# Mutations in an antibody Fv against an Enterobacterales DUF1641 domain-containing protein

Target, a DUF1641 domain-containing protein from Enterobacterales: MPAADIDVMWTKLLKEDAGSRKMILEEIHELIRDGEIETAKGMLRTLIKVTCGFPAISNEVGRNSKSIMRMLSPDTDPGVKAFMAVVKAAERQSLKML

Starting Fv, with heavy chain (HC) and light chain (LC) each numbered sequentially: VH: DVKLVESGGGLVKPGGSLKLSCAASGFTVSTYLMSWVRQTPEKRLEWVAIILITDSLQYYSDSVKGRFTISRDNAKNTLYLQMSSLKSEDTAMYYCTRGHPKRPFQPLFAYWGQGTSVTVSS VL: DIQMTQSPASLSASVGETVTITCRASGNIYNYLAWYQQKQGKSPQLLVYNAKTLEDGVPSRFSGSGSGTQYSLKINSLQPEDFGSYYCQHNYQTPLTFGGGTKLEIK

Structure prediction before any mutation:
């Protein structure tokens, strides 16, 4: 079974509804503002995995998919510029899905 | 103020059925994650079912899957749990719960009703 | 499935003491961890979510900490109203599972 059941729960909604993609992006930003970075990573991994995929993020930010996945893994401390570049790429890629 | 009032519990024989209701006020049930959580006589808490905010997608714990159905009636602002093929291990206090307004994409149990008791016994 | 191991199962303490309750998850839950308080004869109430964020109205003597698989709830300077049962719960994936609970008793 896939490791992230939150991914499975939201998959259909996030794939099919642009409003829901906007809402989860707003929650990710709120988590970052609240300093809840570990939970922000988890929600960002979910959004990428069920919408645009890591290859799309990789192409946009110029980092390989394994590096991006490691950046979003538990207890890593990515640089702020690199982390926010992934956040912005996820926003652009997930919102351009129809 | 947010208020959740459960009803419909009672004593039922194994194999029987019950339908639990949760009347909500102070918010619209269709705009939040809504869940049922039960507390066994041993005081363990167990998640039972959750209904999502948009496509009416539902998920169930393995112990109730295929026997219980979560649903809501937006006109009555009410959440339901239809319980069938009841077993003695379903004996519990059943709580209706609502998600957190600041975390719409997290299955959190931010508000709880007072609970309704279900006893499954011969 | 992610299982939550909560300890201790029961704890006796006096008003004014500081206590710590711990939960261990069988896999990483990305701080998707909530704490609930249940007073005798009442429904559970949310205290902490996302491991560290206090629910509105919860006194600052409560604090949550941890990451990865290890989490704690600390109650500084216990008050009479703090006695009861405490549960952790992860909300990272289904099934949503609770720890076994900690009964916090006076004395």
């Amino acid at each position: 079974m896939p490791a992230a059941d939150i991914d499975v729960m939201w998959t259909k909604l996030l794939k099919e509804d642009a409003g829901s993609r906007k809402m989860i992006l707003e929650e990710i930003h709120e988590l970052i503002r609240d300093g809840e970075i570990e939970t922000a990573k988890g929600m960002l991994r979910t959004l990428i995995k069920v919408t645009c995929g890591f290859p799309a993020i990789s192409n946009e930010v110029g980092r390989n998919s394994k590096s991006i996945m490691r950046m979003l893994s538990p207890d890593t401390d990515p640089g702020v510029k690199a982390f926010m570049a992934v956040v912005k790429a996820a926003e652009r890629q997930s919102l351009k899905m129809l | 103020d947010v208020k959740l009032v459960e009803s419909g519990g009672g004593l039922v024989k194994p194999g029987g059925s019950l339908k639990l209701s949760c009347a909500a006020s102070g918010f619209t049930v269709s705009t939040y994650l809504m869940s049922w959580v039960r507390q066994t006589p041993e005081k363990r808490l167990e998640w039972v079912a959750i209904i999502l905010i948009t496509d009416s997608l539902q998920y169930y714990s393995d112990s109730v899957k295929g026997r219980f159905t979560i649903s809501r009636d937006n006109a009555k602002n009410t959440l339901y749990l239809q319980m069938s093929s009841l077993k003695s291990e379903d004996t519990a206090m059943y709580y209706c719960t609502r998600g957190h307004p600041k975390r719409p994409f997290q299955p959190l149990f931010a508000y709880w009703g007072q609970g309704t008791s279900v006893t499954v016994s011969s | 499935d992610i299982q939550m191991t909560q300890s201790p199962a029961s704890l006796s303490a006096s008003v004014g003491e500081t206590v710590t309750i711990t939960c261990r998850a069988s896999g990483n839950i990305y701080n998707y961890l909530a704490w609930y308080q249940q007073k005798q004869g009442k429904s559970p109430q949310l205290l902490v979510y996302n491991a560290k964020t206090l629910e509105d109205g919860v006194p600052s003597r409560f604090s949550g900490s941890g990451s990865g698989t290890q989490y704690s709830l600390k109650i500084n300077s216990l008050q009479p109203e703090d006695f009861g049962s405490y549960y952790c719960q992860h909300n990272y994936q289904t099934p949503l599972t609770f720890g076994g609970g900690t009964k916090l008793e006076i004395k």

All structures and binding effects are computed, not measured, and may be mistaken.

1. HC Y59S + LC N91D sends computed binding sharply down from the starting design. Serine still touches target M9 but loses the tyrosine's hydrogen bond to its backbone, and LC D91 finds no stable partner. The pose shifts, and HC F105 loses contact with target S20, E27 and M43. Neither mutation can be blamed alone.

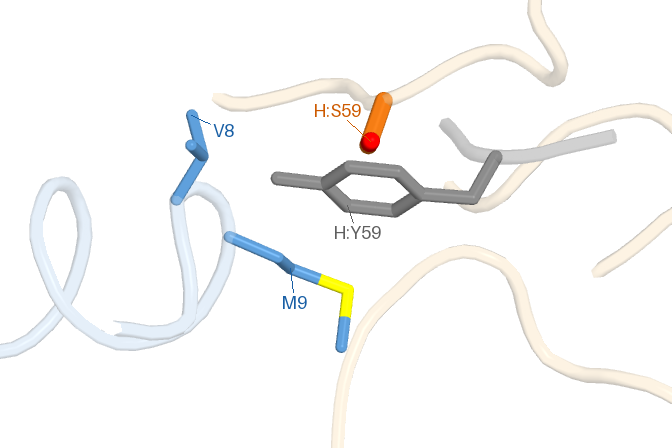
HC Y59S beside target V8 and M9, with the old side chain gray, the new one orange and target residues blue. Dashes in these pictures mark polar contacts in a single prediction; the description keeps to bonds found in a majority of the models.

2. LC Y30D is predicted to be severely damaging. The CDR-L1 tyrosine lies against target E38, K41, G42, R45 and P74 and hydrogen-bonds to T39, R45 and L72. Aspartate keeps none of this, and neighboring LC Y32 loses its hydrogen bonds to the target backbone. A short, charged group seems ill suited to this patch.

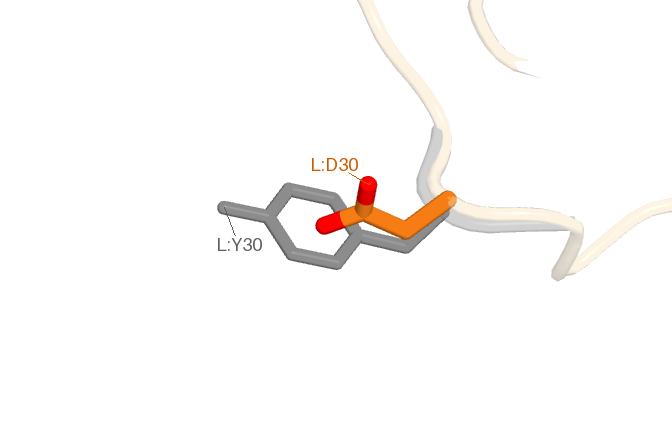
LC Y30D, with the old binder overlaid on the new pose and no target residue near enough to draw.

3. LC Y30P is predicted to be tolerated, without displacing the starting design. Proline retains only the contact with target P74, and LC Y32 again loses its hydrogen bonds. The contacts do not explain why this costs so little, but the ring is apparently dispensable.

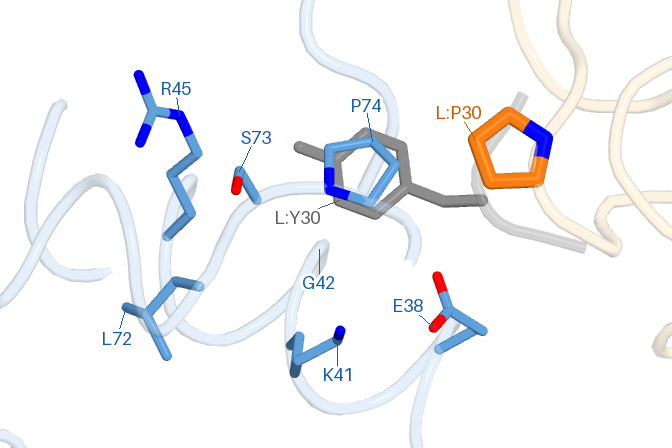
LC Y30P with target E38, K41, G42, R45 and P74.

4. LC Q93K leaves computed binding about level and is not retained. Glutamine and lysine both merely graze the target around A4 and D5, so the added charge probably has little to act on.

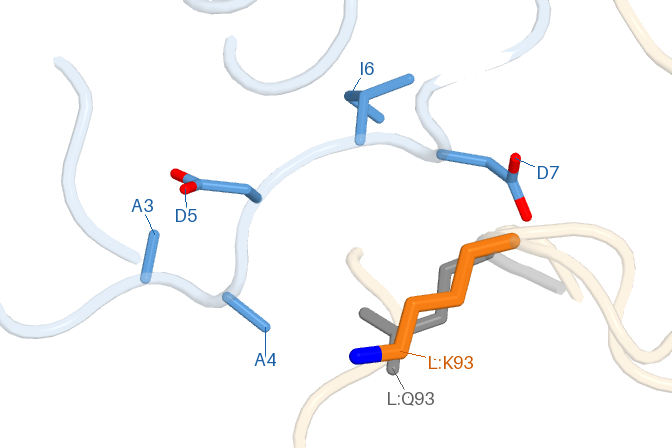
LC Q93K alongside target A3 to D7.

5. LC Y92F + LC P95L is predicted to be neutral and is set aside. Without its hydroxyl, LC residue 92 trades a hydrogen bond to target R45 for packing against G42, while LC residue 95 stays out of steady contact. In the shifted pose, HC L57 gains target L13 and HC L33 loses target W10, so gains and losses may cancel.

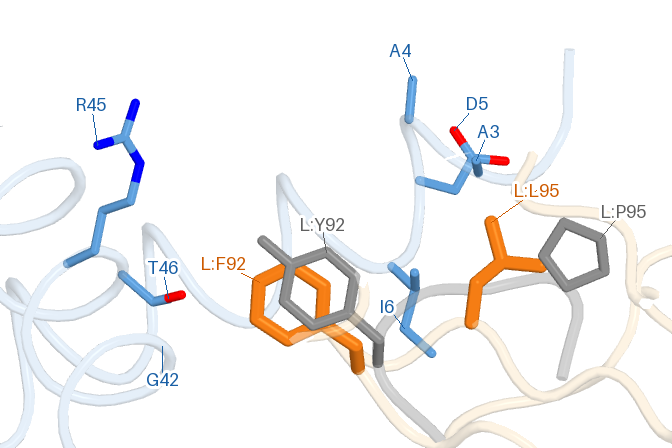
LC Y92F + LC P95L with target A3 to I6, G42, R45 and T46.

6. With HC Q106H + LC N50D, computed binding goes down steeply. Beforehand, HC Q106 hydrogen-bonds to target E27, and LC N50 rests against target E36 and T39. The mutant cannot be placed reliably, so a broken bond to E27 and repulsion from E36 remain conjectures.

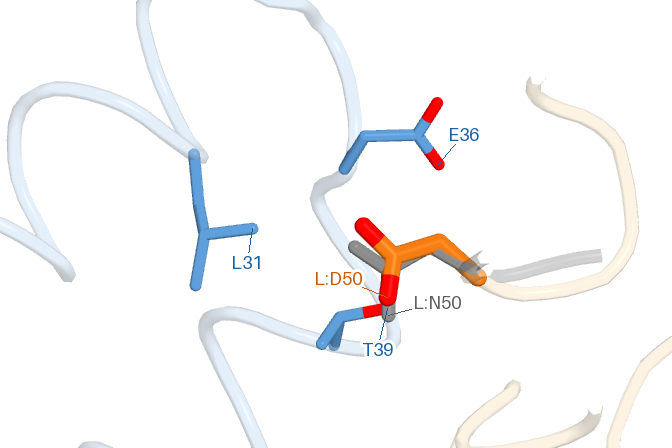
LC N50D with target L31, E36 and T39.

7. HC Y59V is predicted to be advantageous and becomes the running best. This CDR-H2 valine gives up the hydrogen bond to the backbone of target M9 but still packs against that residue. The pose shifts: HC P107 reaches target M9, and LC Y92 gains a backbone hydrogen bond to target W10 and contact with G42, while HC L33 and HC L52 leave W10. A compact nonpolar side chain may suit the methionine while allowing this rearrangement.

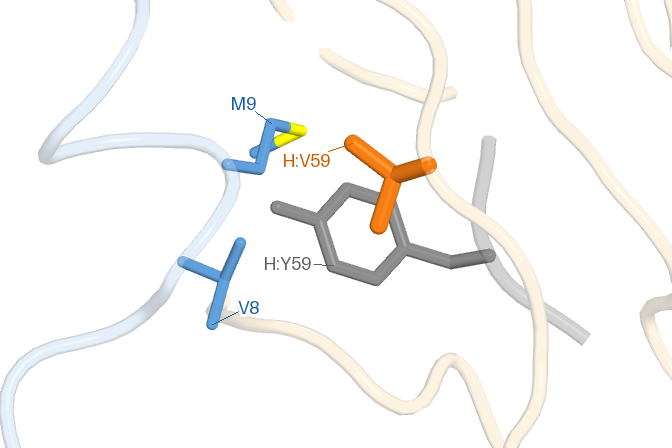
HC Y59V beside target V8 and M9.

8. LC Y30W + LC T53Y takes computed binding far below the running best. It replaces the tyrosine lying on target K41, G42, R45 and P74 and the threonine bonded to target E36. Either larger ring might crowd the interface, but no dependable pose is available to show it.

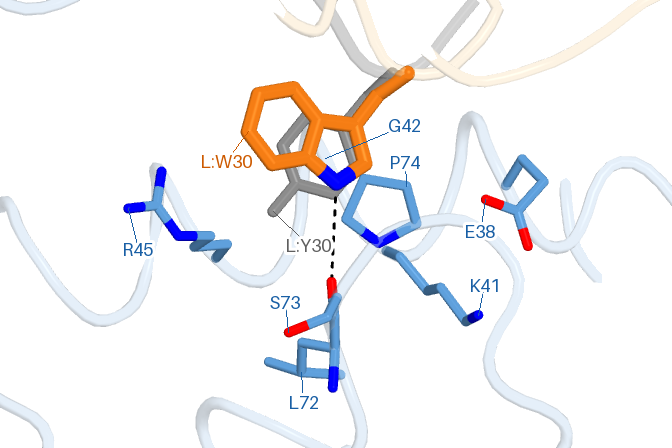
LC Y30W with target K41, G42, R45, L72 and P74.

9. HC L57P is predicted to be damaging. The CDR-H2 leucine covers target K12 and L13, whereas proline only brushes M9. The pose moves, and LC Y92 loses its hold on target W10 and G42. Shorter reach or a constrained loop backbone could be responsible.

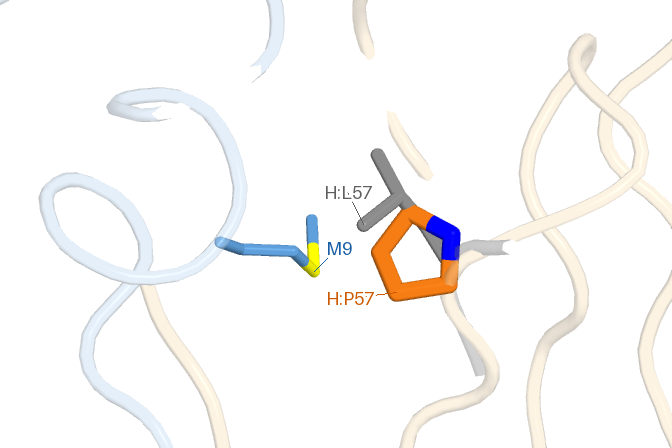
HC L57P near target M9, with the old binder overlaid on the new pose.

10. For HC R103H + LC Y92L, computed binding goes down markedly. In CDR-H3, histidine swaps the arginine's salt bridge to target D34 and packing on L31 for a hydrogen bond and contact with E27. In CDR-L3, leucine loses the tyrosine's contacts with target W10, G42 and R45. The pose also shifts, and the two effects cannot be separated.

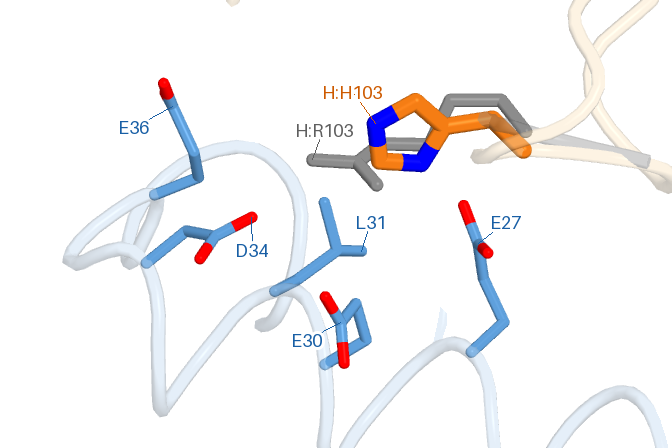
HC R103H with target E27, E30, L31, D34 and E36.

11. HC L57A brings computed binding down. Alanine reaches neither target K12 nor L13, and the contacts of HC P107 with target M9 and LC Y92 with target W10 disappear. Together with the proline result, this suggests that the position needs a longer side chain.

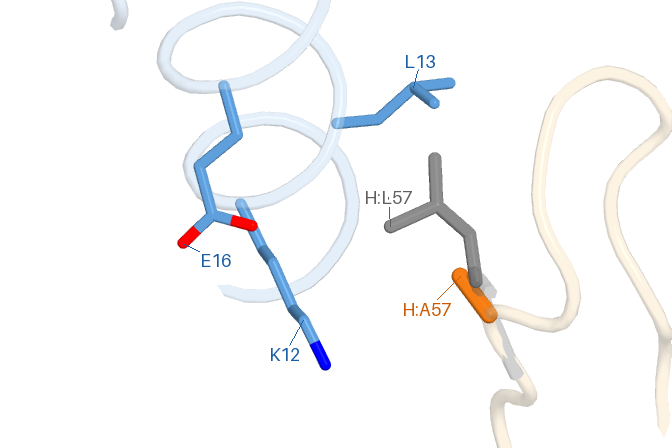
HC L57A with target K12, L13 and E16.

12. With HC L33H + LC Y30F, computed binding goes up, and both mutations join HC Y59V in the running best. The CDR-H1 histidine meets target L13, where leucine had no lasting contact. Phenylalanine loses the hydrogen bond to target L72 but keeps K41, G42, R45 and P74, adding S73 and a backbone hydrogen bond to T39. Better packing at either site could account for the gain.

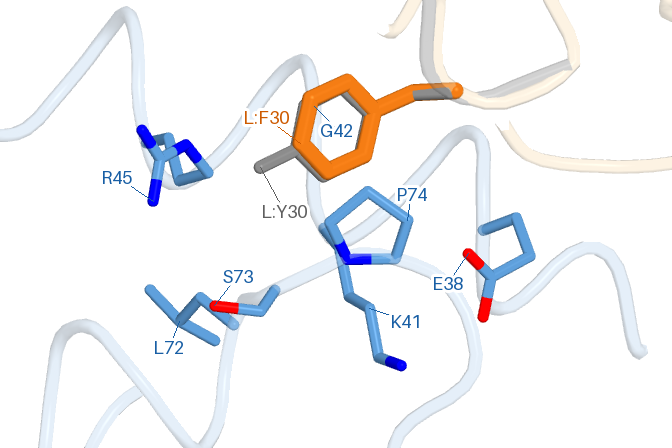
LC Y30F with target K41, G42, R45, L72, S73 and P74.

13. HC L57Y + LC T53N is predicted to be advantageous, and the pair is carried forward. Both preserve existing contacts, tyrosine lying against target K12 and asparagine hydrogen-bonding to target E36. Elsewhere, HC T54 gains a hydrogen bond to target S20 and HC D55 a salt bridge to target K12, while HC R103 loses its bridge to target D34. The benefit may come indirectly from a better-seated CDR-H2.

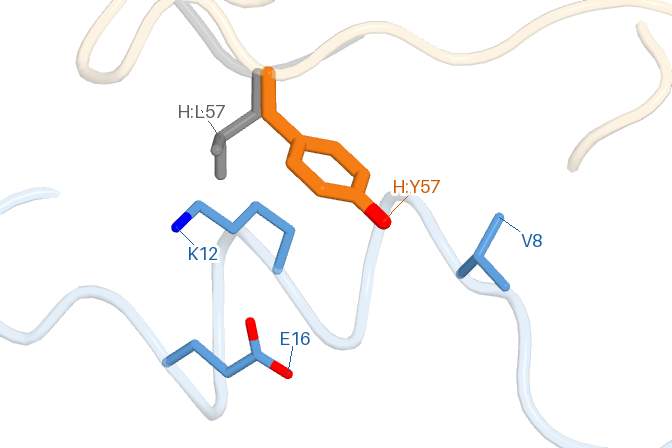
HC L57Y with target V8, K12 and E16.

14. LC N50D + LC Y92P is predicted to be strongly damaging. Aspartate puts a negative charge beside target E36. Proline keeps the backbone hydrogen bond to target W10 but packs against I6 instead of G42, and HC H33 loses target L13. Repulsion is plausible, since both designs containing LC N50D fare badly, though neither isolates it.

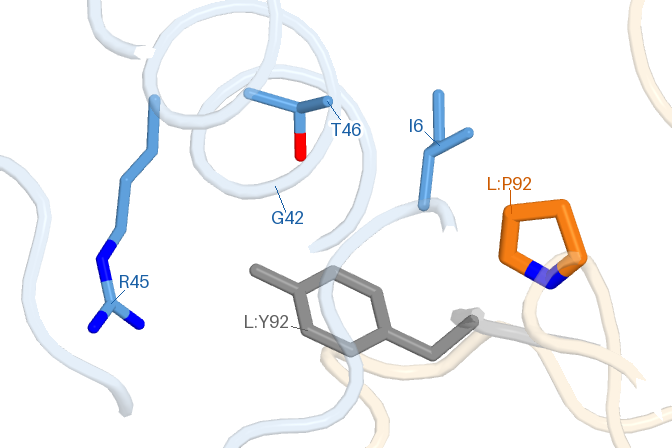
LC Y92P with target I6, G42, R45 and T46.

15. HC T54Q + HC R103Q drives computed binding far down. In the running best, threonine hydrogen-bonds to target D17 and S20, and arginine now pairs with target E36. Glutamine is longer than the first and lacks the charge of the second. Either change may matter, but the mutant's pose is too uncertain to tell.

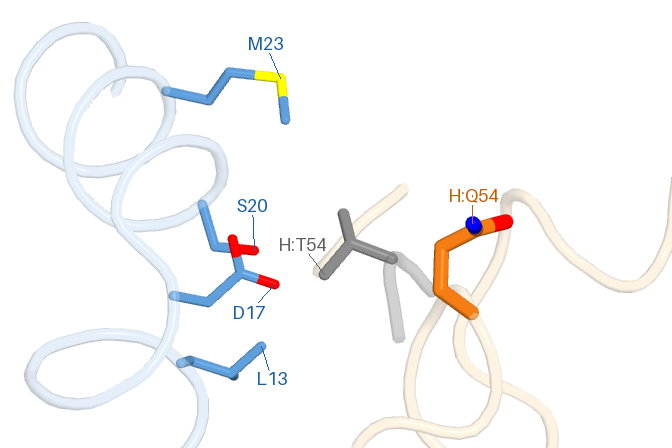
HC T54Q overlaid on the earlier design's pose, with target L13, D17, S20 and M23.

16. After LC Y92T, computed binding goes down. Threonine only skims target W10, losing the tyrosine's backbone hydrogen bond there and its packing on target G42. Because phenylalanine reaches G42 in a tolerated design, the aromatic ring probably matters more than the hydroxyl.

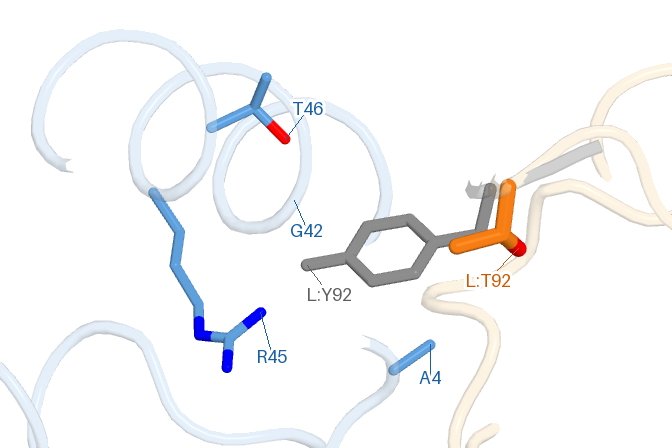
LC Y92T with target A4, G42, R45 and T46.

17. LC F30R is predicted to be damaging. Arginine retains target G42 and P74 and hydrogen-bonds to T39 and L72, but it gives up packing on K41, R45 and S73 and brings its positive charge close to R45. Repulsion and lost packing likely outweigh the new bonds.

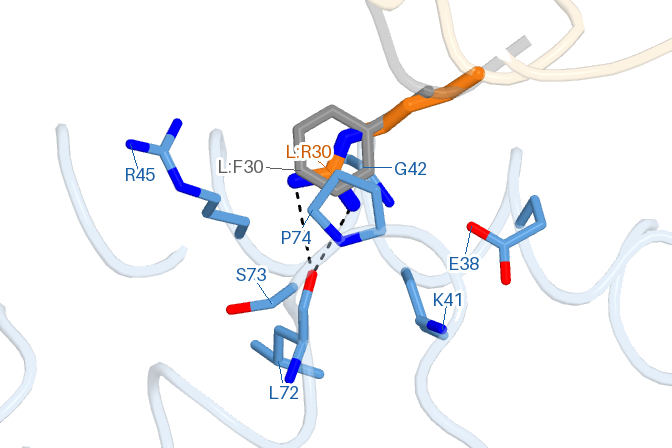
LC F30R with target K41, G42, R45, L72 and P74.

The overall best is design 13, which carries HC L33H + HC L57Y + HC Y59V + LC Y30F + LC T53N. Its computed binding is far above that of the start, and its interface is confidently modelled.

Final sequence: VH: DVKLVESGGGLVKPGGSLKLSCAASGFTVSTYHMSWVRQTPEKRLEWVAIILITDSYQVYSDSVKGRFTISRDNAKNTLYLQMSSLKSEDTAMYYCTRGHPKRPFQPLFAYWGQGTSVTVSS VL: DIQMTQSPASLSASVGETVTITCRASGNIFNYLAWYQQKQGKSPQLLVYNAKNLEDGVPSRFSGSGSGTQYSLKINSLQPEDFGSYYCQHNYQTPLTFGGGTKLEIK

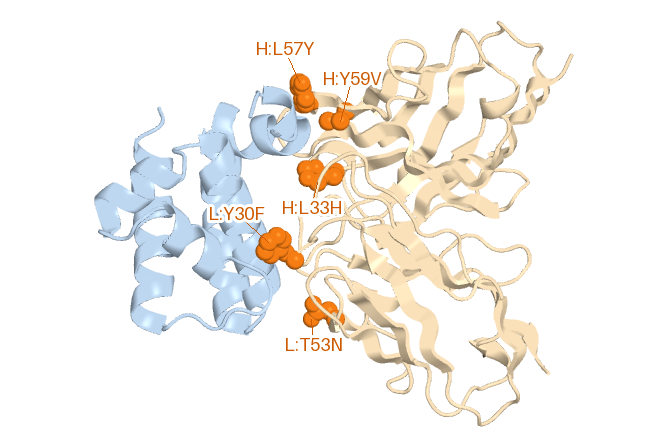
The final complex, with the target pale blue, the binder pale orange and side chains that differ from the start as orange spheres.

On the heavy chain, the predictions favor packing against target M9, K12 and L13: a compact nonpolar valine at HC 59, a large leucine or tyrosine at HC 57, and possibly histidine at HC 33. HC F105 supplies a ring against target M23 and I24, though it is never varied. Polar support comes from HC T54 with target D17 and S20, HC D55 with target K12, HC Q106 with target E27, and positively charged HC R103 with target E36, none tested alone.

On the light chain, they favor an uncharged residue at LC 30 against target P74, with phenylalanine in the best design. They also favor an aromatic ring at LC 92 against target G42, and a small hydrogen-bonding residue at LC 53 for target E36.

They disfavor aspartate or arginine at LC 30, alanine or proline at HC 57, and loss of the ring at LC 92. On evidence from paired mutations only, they also weigh against an acid at LC 50, next to target E36.